Variants of a nanobody against Cupin

The starting design was a nanobody that sat against its target, Cupin, with all three of its binding loops, CDR1, CDR2 and CDR3. Every structure and outcome described here was computed, and none was measured.

The target sequence: MIKVINFKEKLNKVKDHWSPKIIADFNNHDIKLVKVKGEFILHKHDKTDEVFIILEGVLKIKFKDKIQIINKGEMIVIPHGENHKPFCDEECKILIIERKNTFNTGNEFNDLTSPNDIWI

The starting nanobody, numbered sequentially along its chain: QVQLVESGGGVVQPGRSLRLSCAASGFTFSDYKMGWYRQAPGKQRELVAYIDGGEDITRYADSVKGRFTISRDNSKNTMYLQMNSLKPEDTAVYYCARINDWYNVVAYWGQGTQVTVSS

The predicted pose of the binder on its target:
């Protein structure tokens, strides 16, 4: 069934931080929403590119040599293999587009045991 | 400082019940997905169950479905695991975890509580 997706309505169903939820898919990609606040200090590598689109707030991303600031209404493409550390001072609401079934299986901190396939 | 403190472990006979608790401090508890993991002797740590910050999304490992129930009380900063119909295979150290799904990592672990199921 073809339906219009309202981001505000879907974001009201996102109750936690750092836990992206799938709101749609197209071809071999997922569209996800996430809320974030503070910083994530864990450094990791990805196998696929990611798109972040800022719906509310301001996201900062630390790369090797610089910090990029992404404002509401802006987007960034994070190339695969690019180390990055997202952070924000106030709660930030982000739309993510990425390829399906992408897991970081090389995370030595733990095995992947919490699937990121939750639909809202 | 983020702290996760488990309690409620012990030695019980097969078929009996235990309730584990995880007291959380140092962060806004309701903002985070939380989970229970366990590690049996000689085995890798595995997910048992998780629960989202809104308390309405839960998931269980197949081995515990129908026997274990995860819950949380955000007003008390506490997560629970009700373990019914315990089996010797459930013997393990049980860990409370604060989960980051974006990178599929556990950011913080508790110290663990031992559960032993034996006759």
């Amino acid at each position: 069934m073809i339906k219009v997706i309202n981001f505000k309505e879907k974001l009201n169903k996102v109750k936690d931080h750092w836990s992206p939820k799938i709101i749609a898919d197209f071809n071999n990609h997922d569209i996800k929403l996430v809320k974030v606040k503070g910083e994530f200090i864990l450094h990791k590598h990805d196998k696929t590119d990611e798109v972040f689109i800022i719906l509310e707030g301001v996201l900062k991303i630390k790369f090797k040599d610089k910090i990029q600031i992404i404002n509401k209404g802006e987007m960034i493409v994070i190339p695969h293999g690019e180390n990055h550390k997202p952070f924000c001072d106030e709660e930030c609401k982000i739309l993510i587009i990425e390829r399906k079934n992408t897991f970081n299986t090389g995370n030595e901190f733990n095995d992947l045991t919490s699937p990121n396939d939750i639909w809202i | 400082q983020v702290q996760l403190v488990e309690s409620g472990g012990g030695v019980v006979q097969p078929g009996r019940s235990l309730r584990l608790s995880c007291a959380a401090s140092g962060f806004t508890f309701s903002d985070y997905k939380m989970g229970w993991y366990r590690q049996a002797p000689g085995k890798q740590r595995e997910l048992v169950a998780y629960i989202d910050g809104g308390e309405d999304i839960t998931r269980y490992a197949d081995s515990v479905k129908g026997r274990f129930t995860i819950s949380r009380d955000n007003s008390k900063n506490t997560m629970y695991l009700q373990m019914n119909s315990l089996k010797p295979e459930d013997t393990a150290v049980y860990y409370c975890a604060r989960i980051n799904d974006w990178y599929n990592v556990v950011a913080y672990w508790g110290q663990g509580t031992q559960v032993t199921v034996s006759s």

In CDR1, Asp31 made a backbone hydrogen bond with the target's His17. In CDR2, Tyr50 and Ile57 rested on the target's C-terminal loop. In CDR3, Asp101 and Trp102 paired backbones with the target's Trp18, while the Trp102 ring lay among nonpolar target side chains, including Val34, Phe52 and Ile96.

The first design changed the binder with Y50F and R59Y. Tyr50 had rested on the target's Ser114 and Pro115, while Arg59 grazed Pro115 and Asp117. The pair rendered the binder stickier toward the target in the prediction, and this design became the template for further changes. Both new rings lay against Pro115, plausibly because aromatic faces suit proline's nonpolar ring.

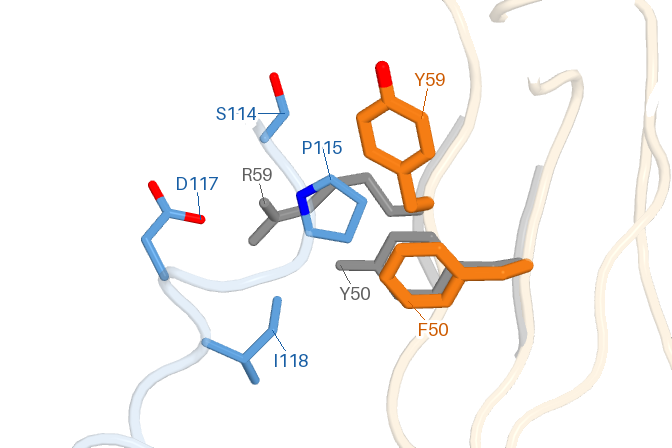
Y50F and R59Y, with old side chains gray, new ones orange, and target residues Ser114, Pro115, Asp117 and Ile118 blue. Throughout, dashed lines are the polar contacts of just the one model drawn; the discussion ignores those that don't recur across predictions.

Next came F50Y and D101G. Phe50 had touched the target's Pro115, and Asp101 its Ser19 and Trp18. The combination impaired predicted binding and was set aside. Gly101 kept the backbone bond to Trp18 but lost Ser19, and Tyr50 hardly reached Pro115, suggesting looser packing at both sites.

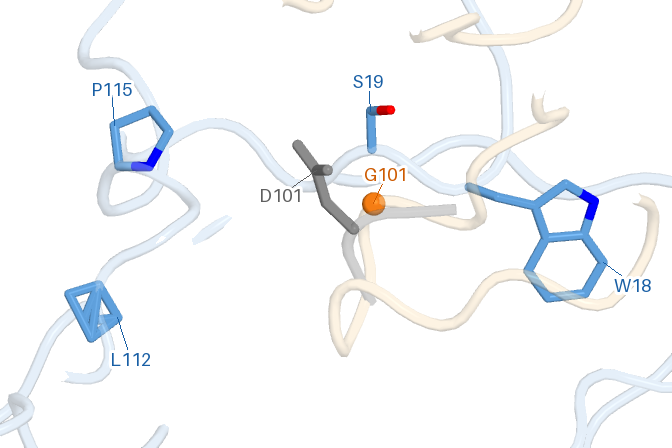
D101G with target residues Trp18, Ser19, Leu112 and Pro115.

K33Y and Y103I replaced a lysine that skimmed the target's Asp16, Ser19 and Pro115, and a tyrosine that leaned on its His43 and Pro86. This variant was one to drop, expected to bind far worse. It could not be placed reliably on the target, so contacts offered no explanation.

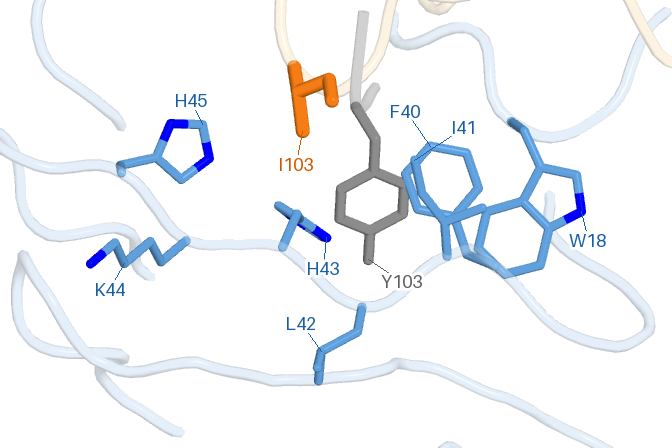
Y103I with target residues including Trp18, Phe40, Leu42 and His43.

K33N changed the same lysine, while F50W enlarged the ring on the target's Pro115. Modelled recognition of the target was poorer than in the template. The binder's position was uncertain, leaving the cause open.

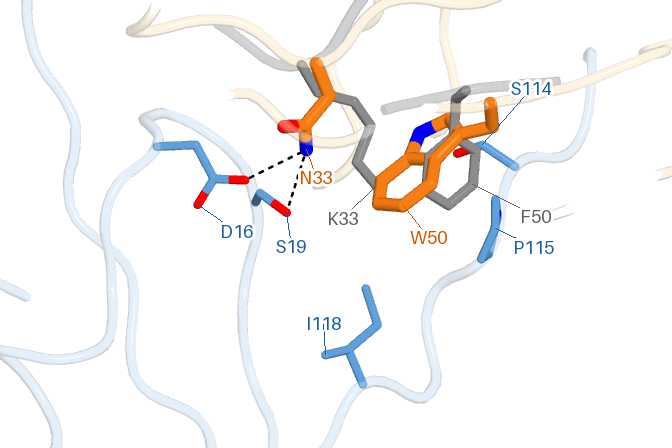
K33N and F50W with target residues including Asp16, Ser19 and Pro115.

Another design combined Y32W, R98Y, W102F and Y103N. Tyr32 had touched the target's Trp18, Arg98 had no lasting partner, Trp102 occupied the nonpolar pocket, and Tyr103 met the target's His43 and Pro86. The result was predicted to be a poorer binder than the template. Phe102 kept the pocket contacts and Trp32 added the target's Phe40, but Asn103 made only glancing contact. Losing the ring at 103, or shrinking the one at 102, may have outweighed the gains.

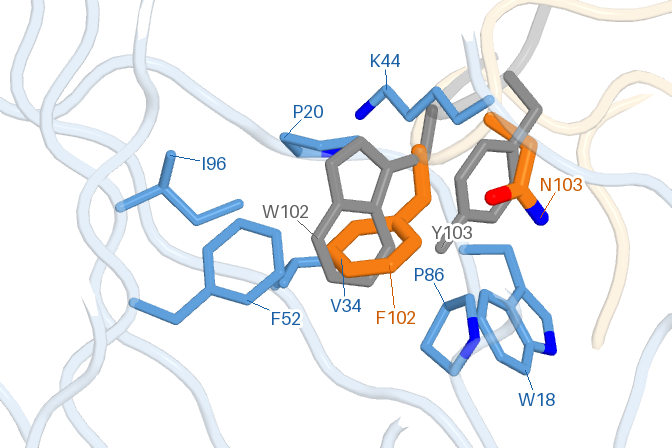
W102F and Y103N with target residues including Trp18, Lys44, Phe52 and Pro86.

Y32A, F50L, D56Y and Y59F came together. Tyr32 had lain on the target's Trp18, Phe50 and Tyr59 on its Pro115, and Asp56 had formed a salt bridge with its Lys15. The changes left the modelled binder far less sticky. No dependable arrangement emerged, and the loss could not be traced to any one change.

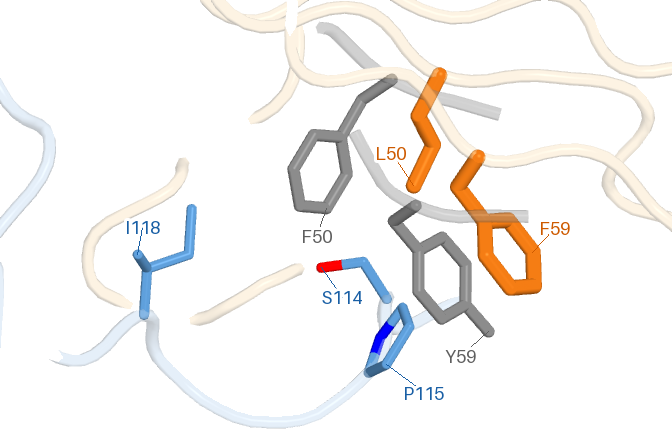
F50L and Y59F with target residues Ser114, Pro115 and Ile118.

The following design carried K33L, F50Y, Y59R and D101G. Lys33 had brushed the target's Asp16, Ser19 and Pro115, both rings had rested on Pro115, and Asp101 had met Trp18 and Ser19. This set improved predicted binding and became the template. The binder shifted, with Leu33 against Pro115 and Arg59 making only light contact. Tyr50 spread over the target's Phe109, Leu112, Pro115 and Ile118 and hydrogen-bonded to its Thr113 backbone, while Gly101 bonded to its Trp18, Ser19 and Asn116. F50Y and D101G had fared worse as a pair, so their value probably depended on the residues at 33 and 59.

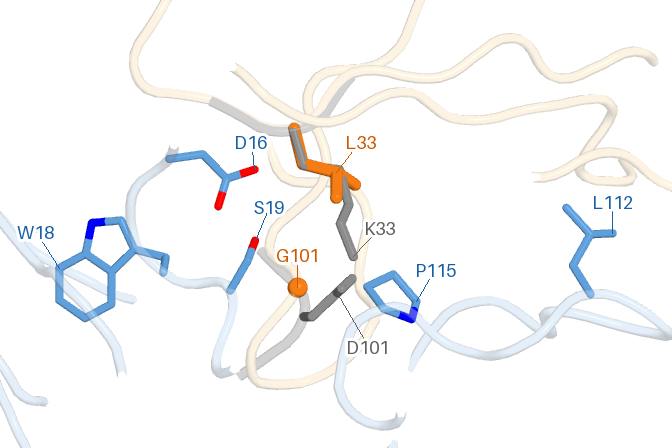
D101G and K33L with target residues including Trp18, Ser19 and Pro115.

L33S and D56A then replaced the leucine on the target's Pro115 and the aspartate paired with its Lys15. This variant was a keeper, computed to bind better, and it took over as the template. Ser33 only grazed the target's Asp16 and Ser19, and Ala56 had no consistent contact. The binder shifted again, however: Tyr50 now hydrogen-bonded to Ser19, framework Tyr37 took over the bond to the target's Thr113, and framework Leu47 moved onto Pro115. The benefit may have come from this reseating.

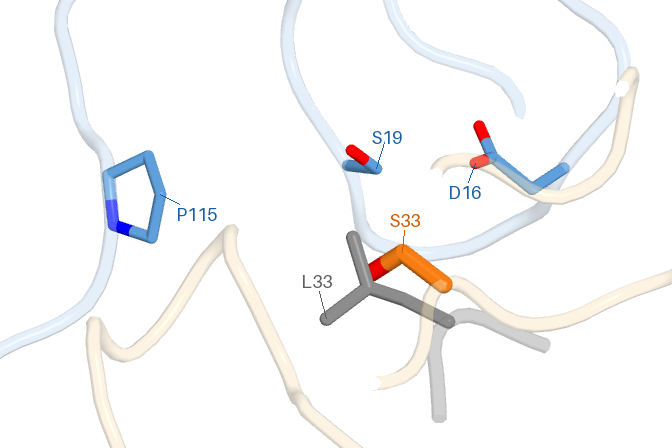
L33S with target residues Asp16, Ser19 and Pro115.

S33I changed that lightly engaged serine, and Y103T replaced a ring now lying against the target's Trp18, Phe40, Leu42 and Lys44. Predicted recognition was far poorer than in the template. Ile33 met the target's Ser19 and Pro115, while Thr103 touched its Phe40 and His43 and lacked tyrosine's hydrogen bond to the Leu42 backbone. The binder also moved, undoing the new contacts of Tyr37, Leu47 and Tyr50. Either that movement or threonine's short reach could have been costly.

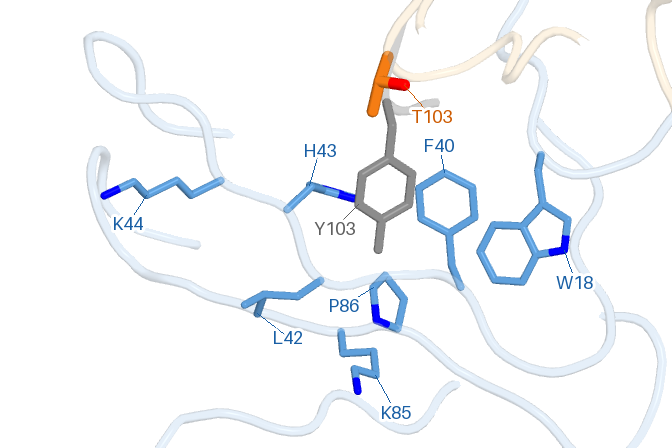
Y103T with target residues including Phe40, Leu42, His43 and Lys44.

In CDR2, G53R and I57V altered a glycine whose backbone bonded to the target's Asp16 and an isoleucine resting on its Lys21 and Ile118. The design was expected to be a far poorer binder than the template. It had no trustworthy placement, so crowding by arginine where glycine had fitted was only a possibility.

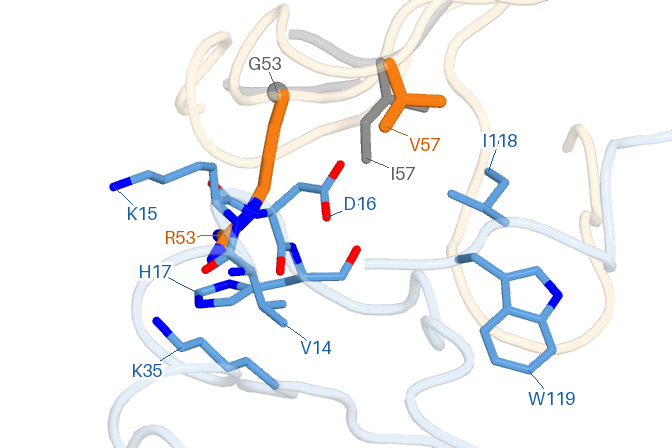
G53R and I57V laid onto the template's pose, with target residues including Lys15, Asp16 and Ile118.

In CDR3, N100F was paired with W102M. Asn100 had touched the target's Trp18 and Phe40, and Trp102 had filled the pocket. The binder came out less sticky in the prediction. Phe100 kept the same partners, but Met102 held only the target's Trp18, Pro20 and Phe52. A slender, flexible methionine probably could not fill the space as a broad indole ring did.

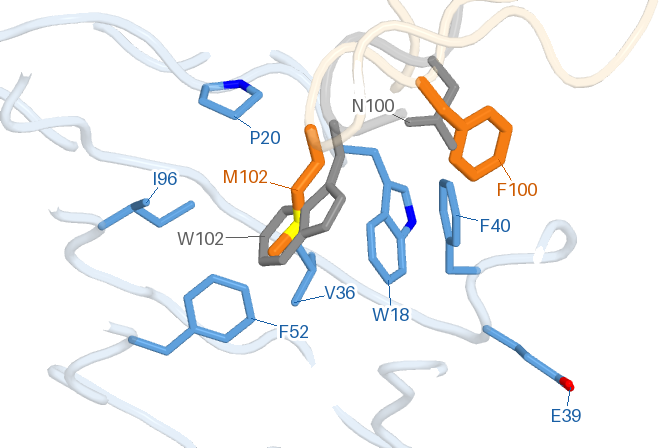
W102M and N100F with target residues including Trp18, Pro20, Phe40 and Phe52.

D31Q and I99Q changed an aspartate lying on the target's His17 and an isoleucine just within reach of its Ser114. Together they greatly impaired computed binding. Gln99 gained a hydrogen bond to Ser114, while Gln31 kept its backbone bond but no longer nestled against His17. The binder's Tyr103 also lost its hold on the target's Leu42. These losses may have contributed, though they did not clearly explain so large a fall.

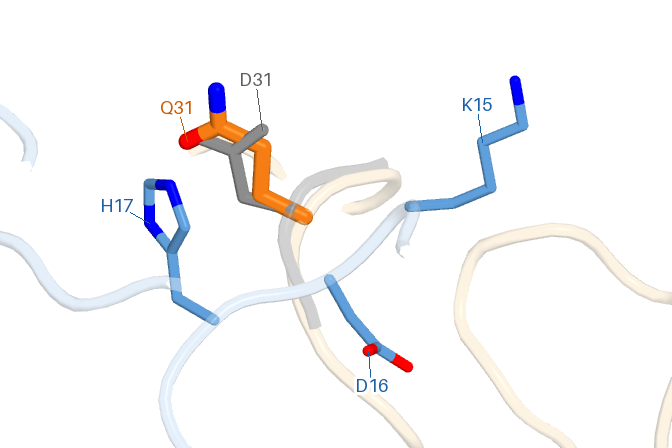
D31Q with target residues Lys15, Asp16 and His17.

Y32K and R59Y replaced a tyrosine that skimmed the target's Asp16, His17 and Trp18 and an arginine that skimmed its Asp117, Ile118 and Trp119. The variant was dropped, with far worse predicted binding and no reliable structure for the complex. R59Y had been part of an earlier improvement, which cast suspicion on Lys32, although the template had changed since then.

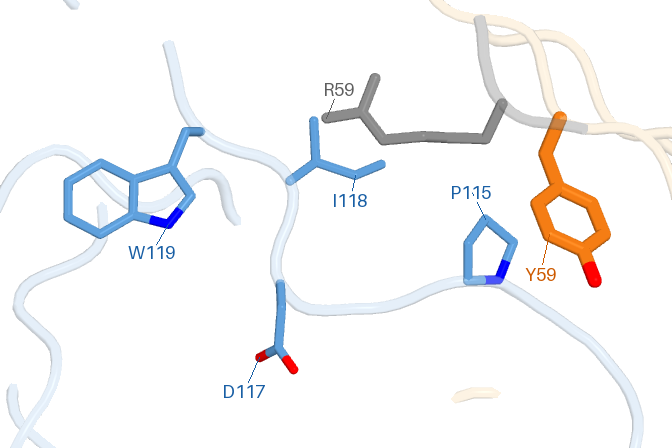
R59Y with target residues Pro115, Asp117, Ile118 and Trp119.

Y32L and R59G changed the same two lightly touching residues. Modelled recognition was again far poorer than in the template, and the binder's placement was unclear. At least one of the original side chains seemed to matter more than its contacts suggested, perhaps by supporting a loop.

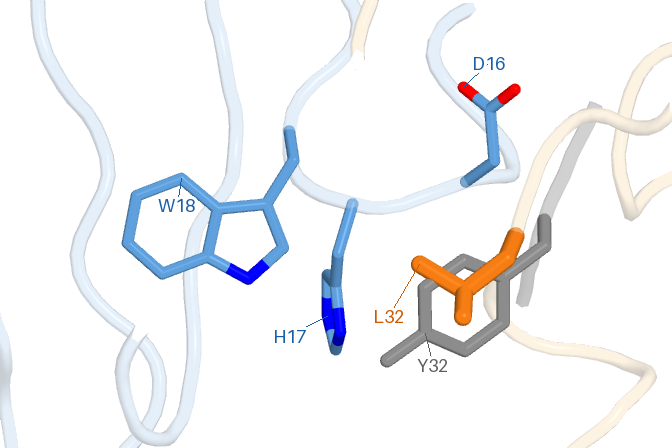
Y32L with target residues Asp16, His17 and Trp18.

Another design joined S33Y, Y50F, W102L and Y103E. Ser33 had brushed the target's Asp16 and Ser19, Tyr50 had bonded to Ser19, Trp102 had sat in the pocket, and Tyr103 had bonded to the target's Leu42. The prediction was for a far poorer binder than the template. New contacts could not be assigned, but removing two large rings and the Tyr50 hydroxyl plausibly cost both packing and hydrogen bonds.

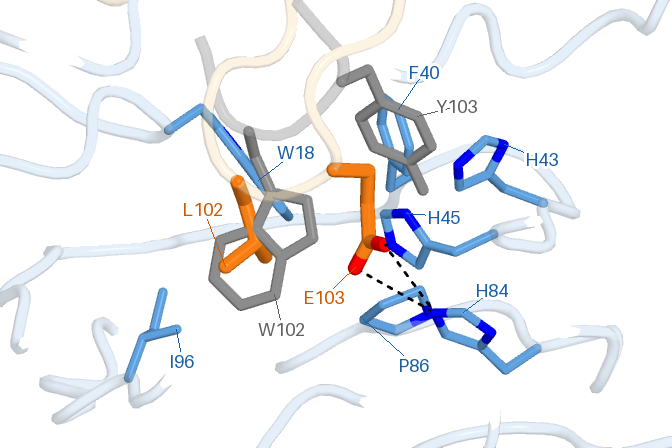
W102L and Y103E with target residues including Trp18, Phe40, Pro86 and Ile96.

I57W and W102Q changed the isoleucine on the target's Lys21 and Ile118 and the tryptophan in its pocket. They rendered the modelled binder far less sticky. Trp57 kept its partners and added the target's Ile120, but Gln102 retained only the backbone bond to its Trp18 and contact with its Pro20. A polar amide was probably a poor match for the greasy pocket.

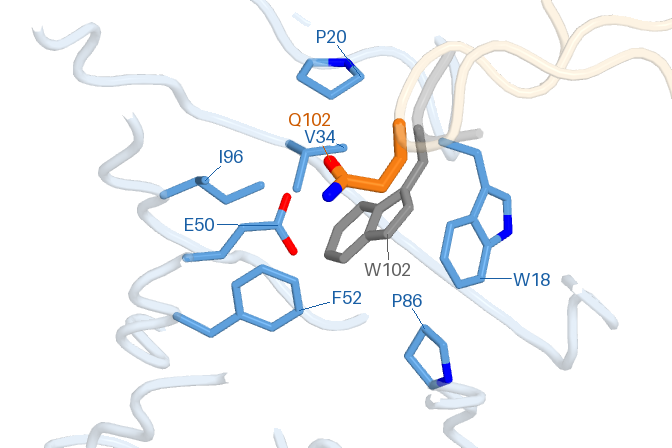
W102Q with target residues including Trp18, Pro20, Val34 and Phe52.

The best design overall was the template produced by L33S and D56A. It differed from the start by K33S, D56A and D101G, positions 50 and 59 having returned to tyrosine and arginine. It was predicted to bind far better than the start, with moderate confidence in the modelled interface.

Its sequence: QVQLVESGGGVVQPGRSLRLSCAASGFTFSDYSMGWYRQAPGKQRELVAYIDGGEAITRYADSVKGRFTISRDNSKNTMYLQMNSLKPEDTAVYYCARINGWYNVVAYWGQGTQVTVSS

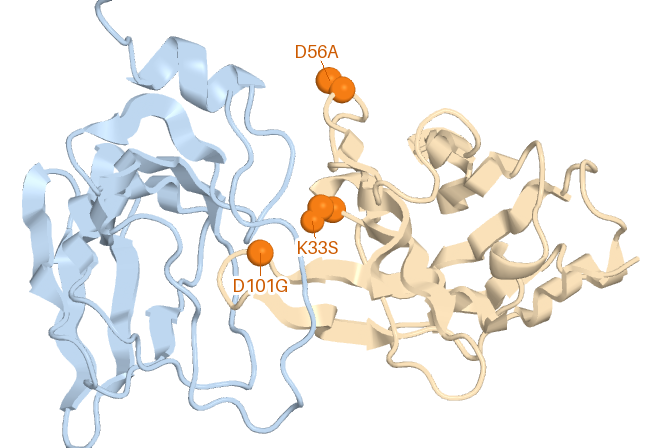
The whole final complex, with the target pale blue, the binder pale orange and the side chains that differ from the start as orange spheres.

The predictions favored a binder anchored through CDR3. That meant a large aromatic residue at 102, preferably tryptophan, for the pocket lined by the target's Val34, Val36, Phe52, Ile94 and Ile96, with the backbone at 101 and 102 paired to its Trp18. Tyrosine at 103 supplied a ring for the target's Phe40 and a hydrogen bond to its Leu42. The binder's Tyr37, Leu47, Tyr50 and Ile57 formed a second patch, offering nonpolar surface and hydroxyl groups to the target's C-terminal loop and Ser19.

The predictions also favored the small residues Ser33, Ala56 and Gly101 in combination, with Asp31, Tyr32 and Gly53 retained. Because changes always came in groups, each single-position preference remained an inference. The choices to avoid, on this evidence, were smaller or more polar residues at 102 and 103, tyrosine at 33, a bulky residue at 53, and new contacts at the edges gained at the expense of the pocket.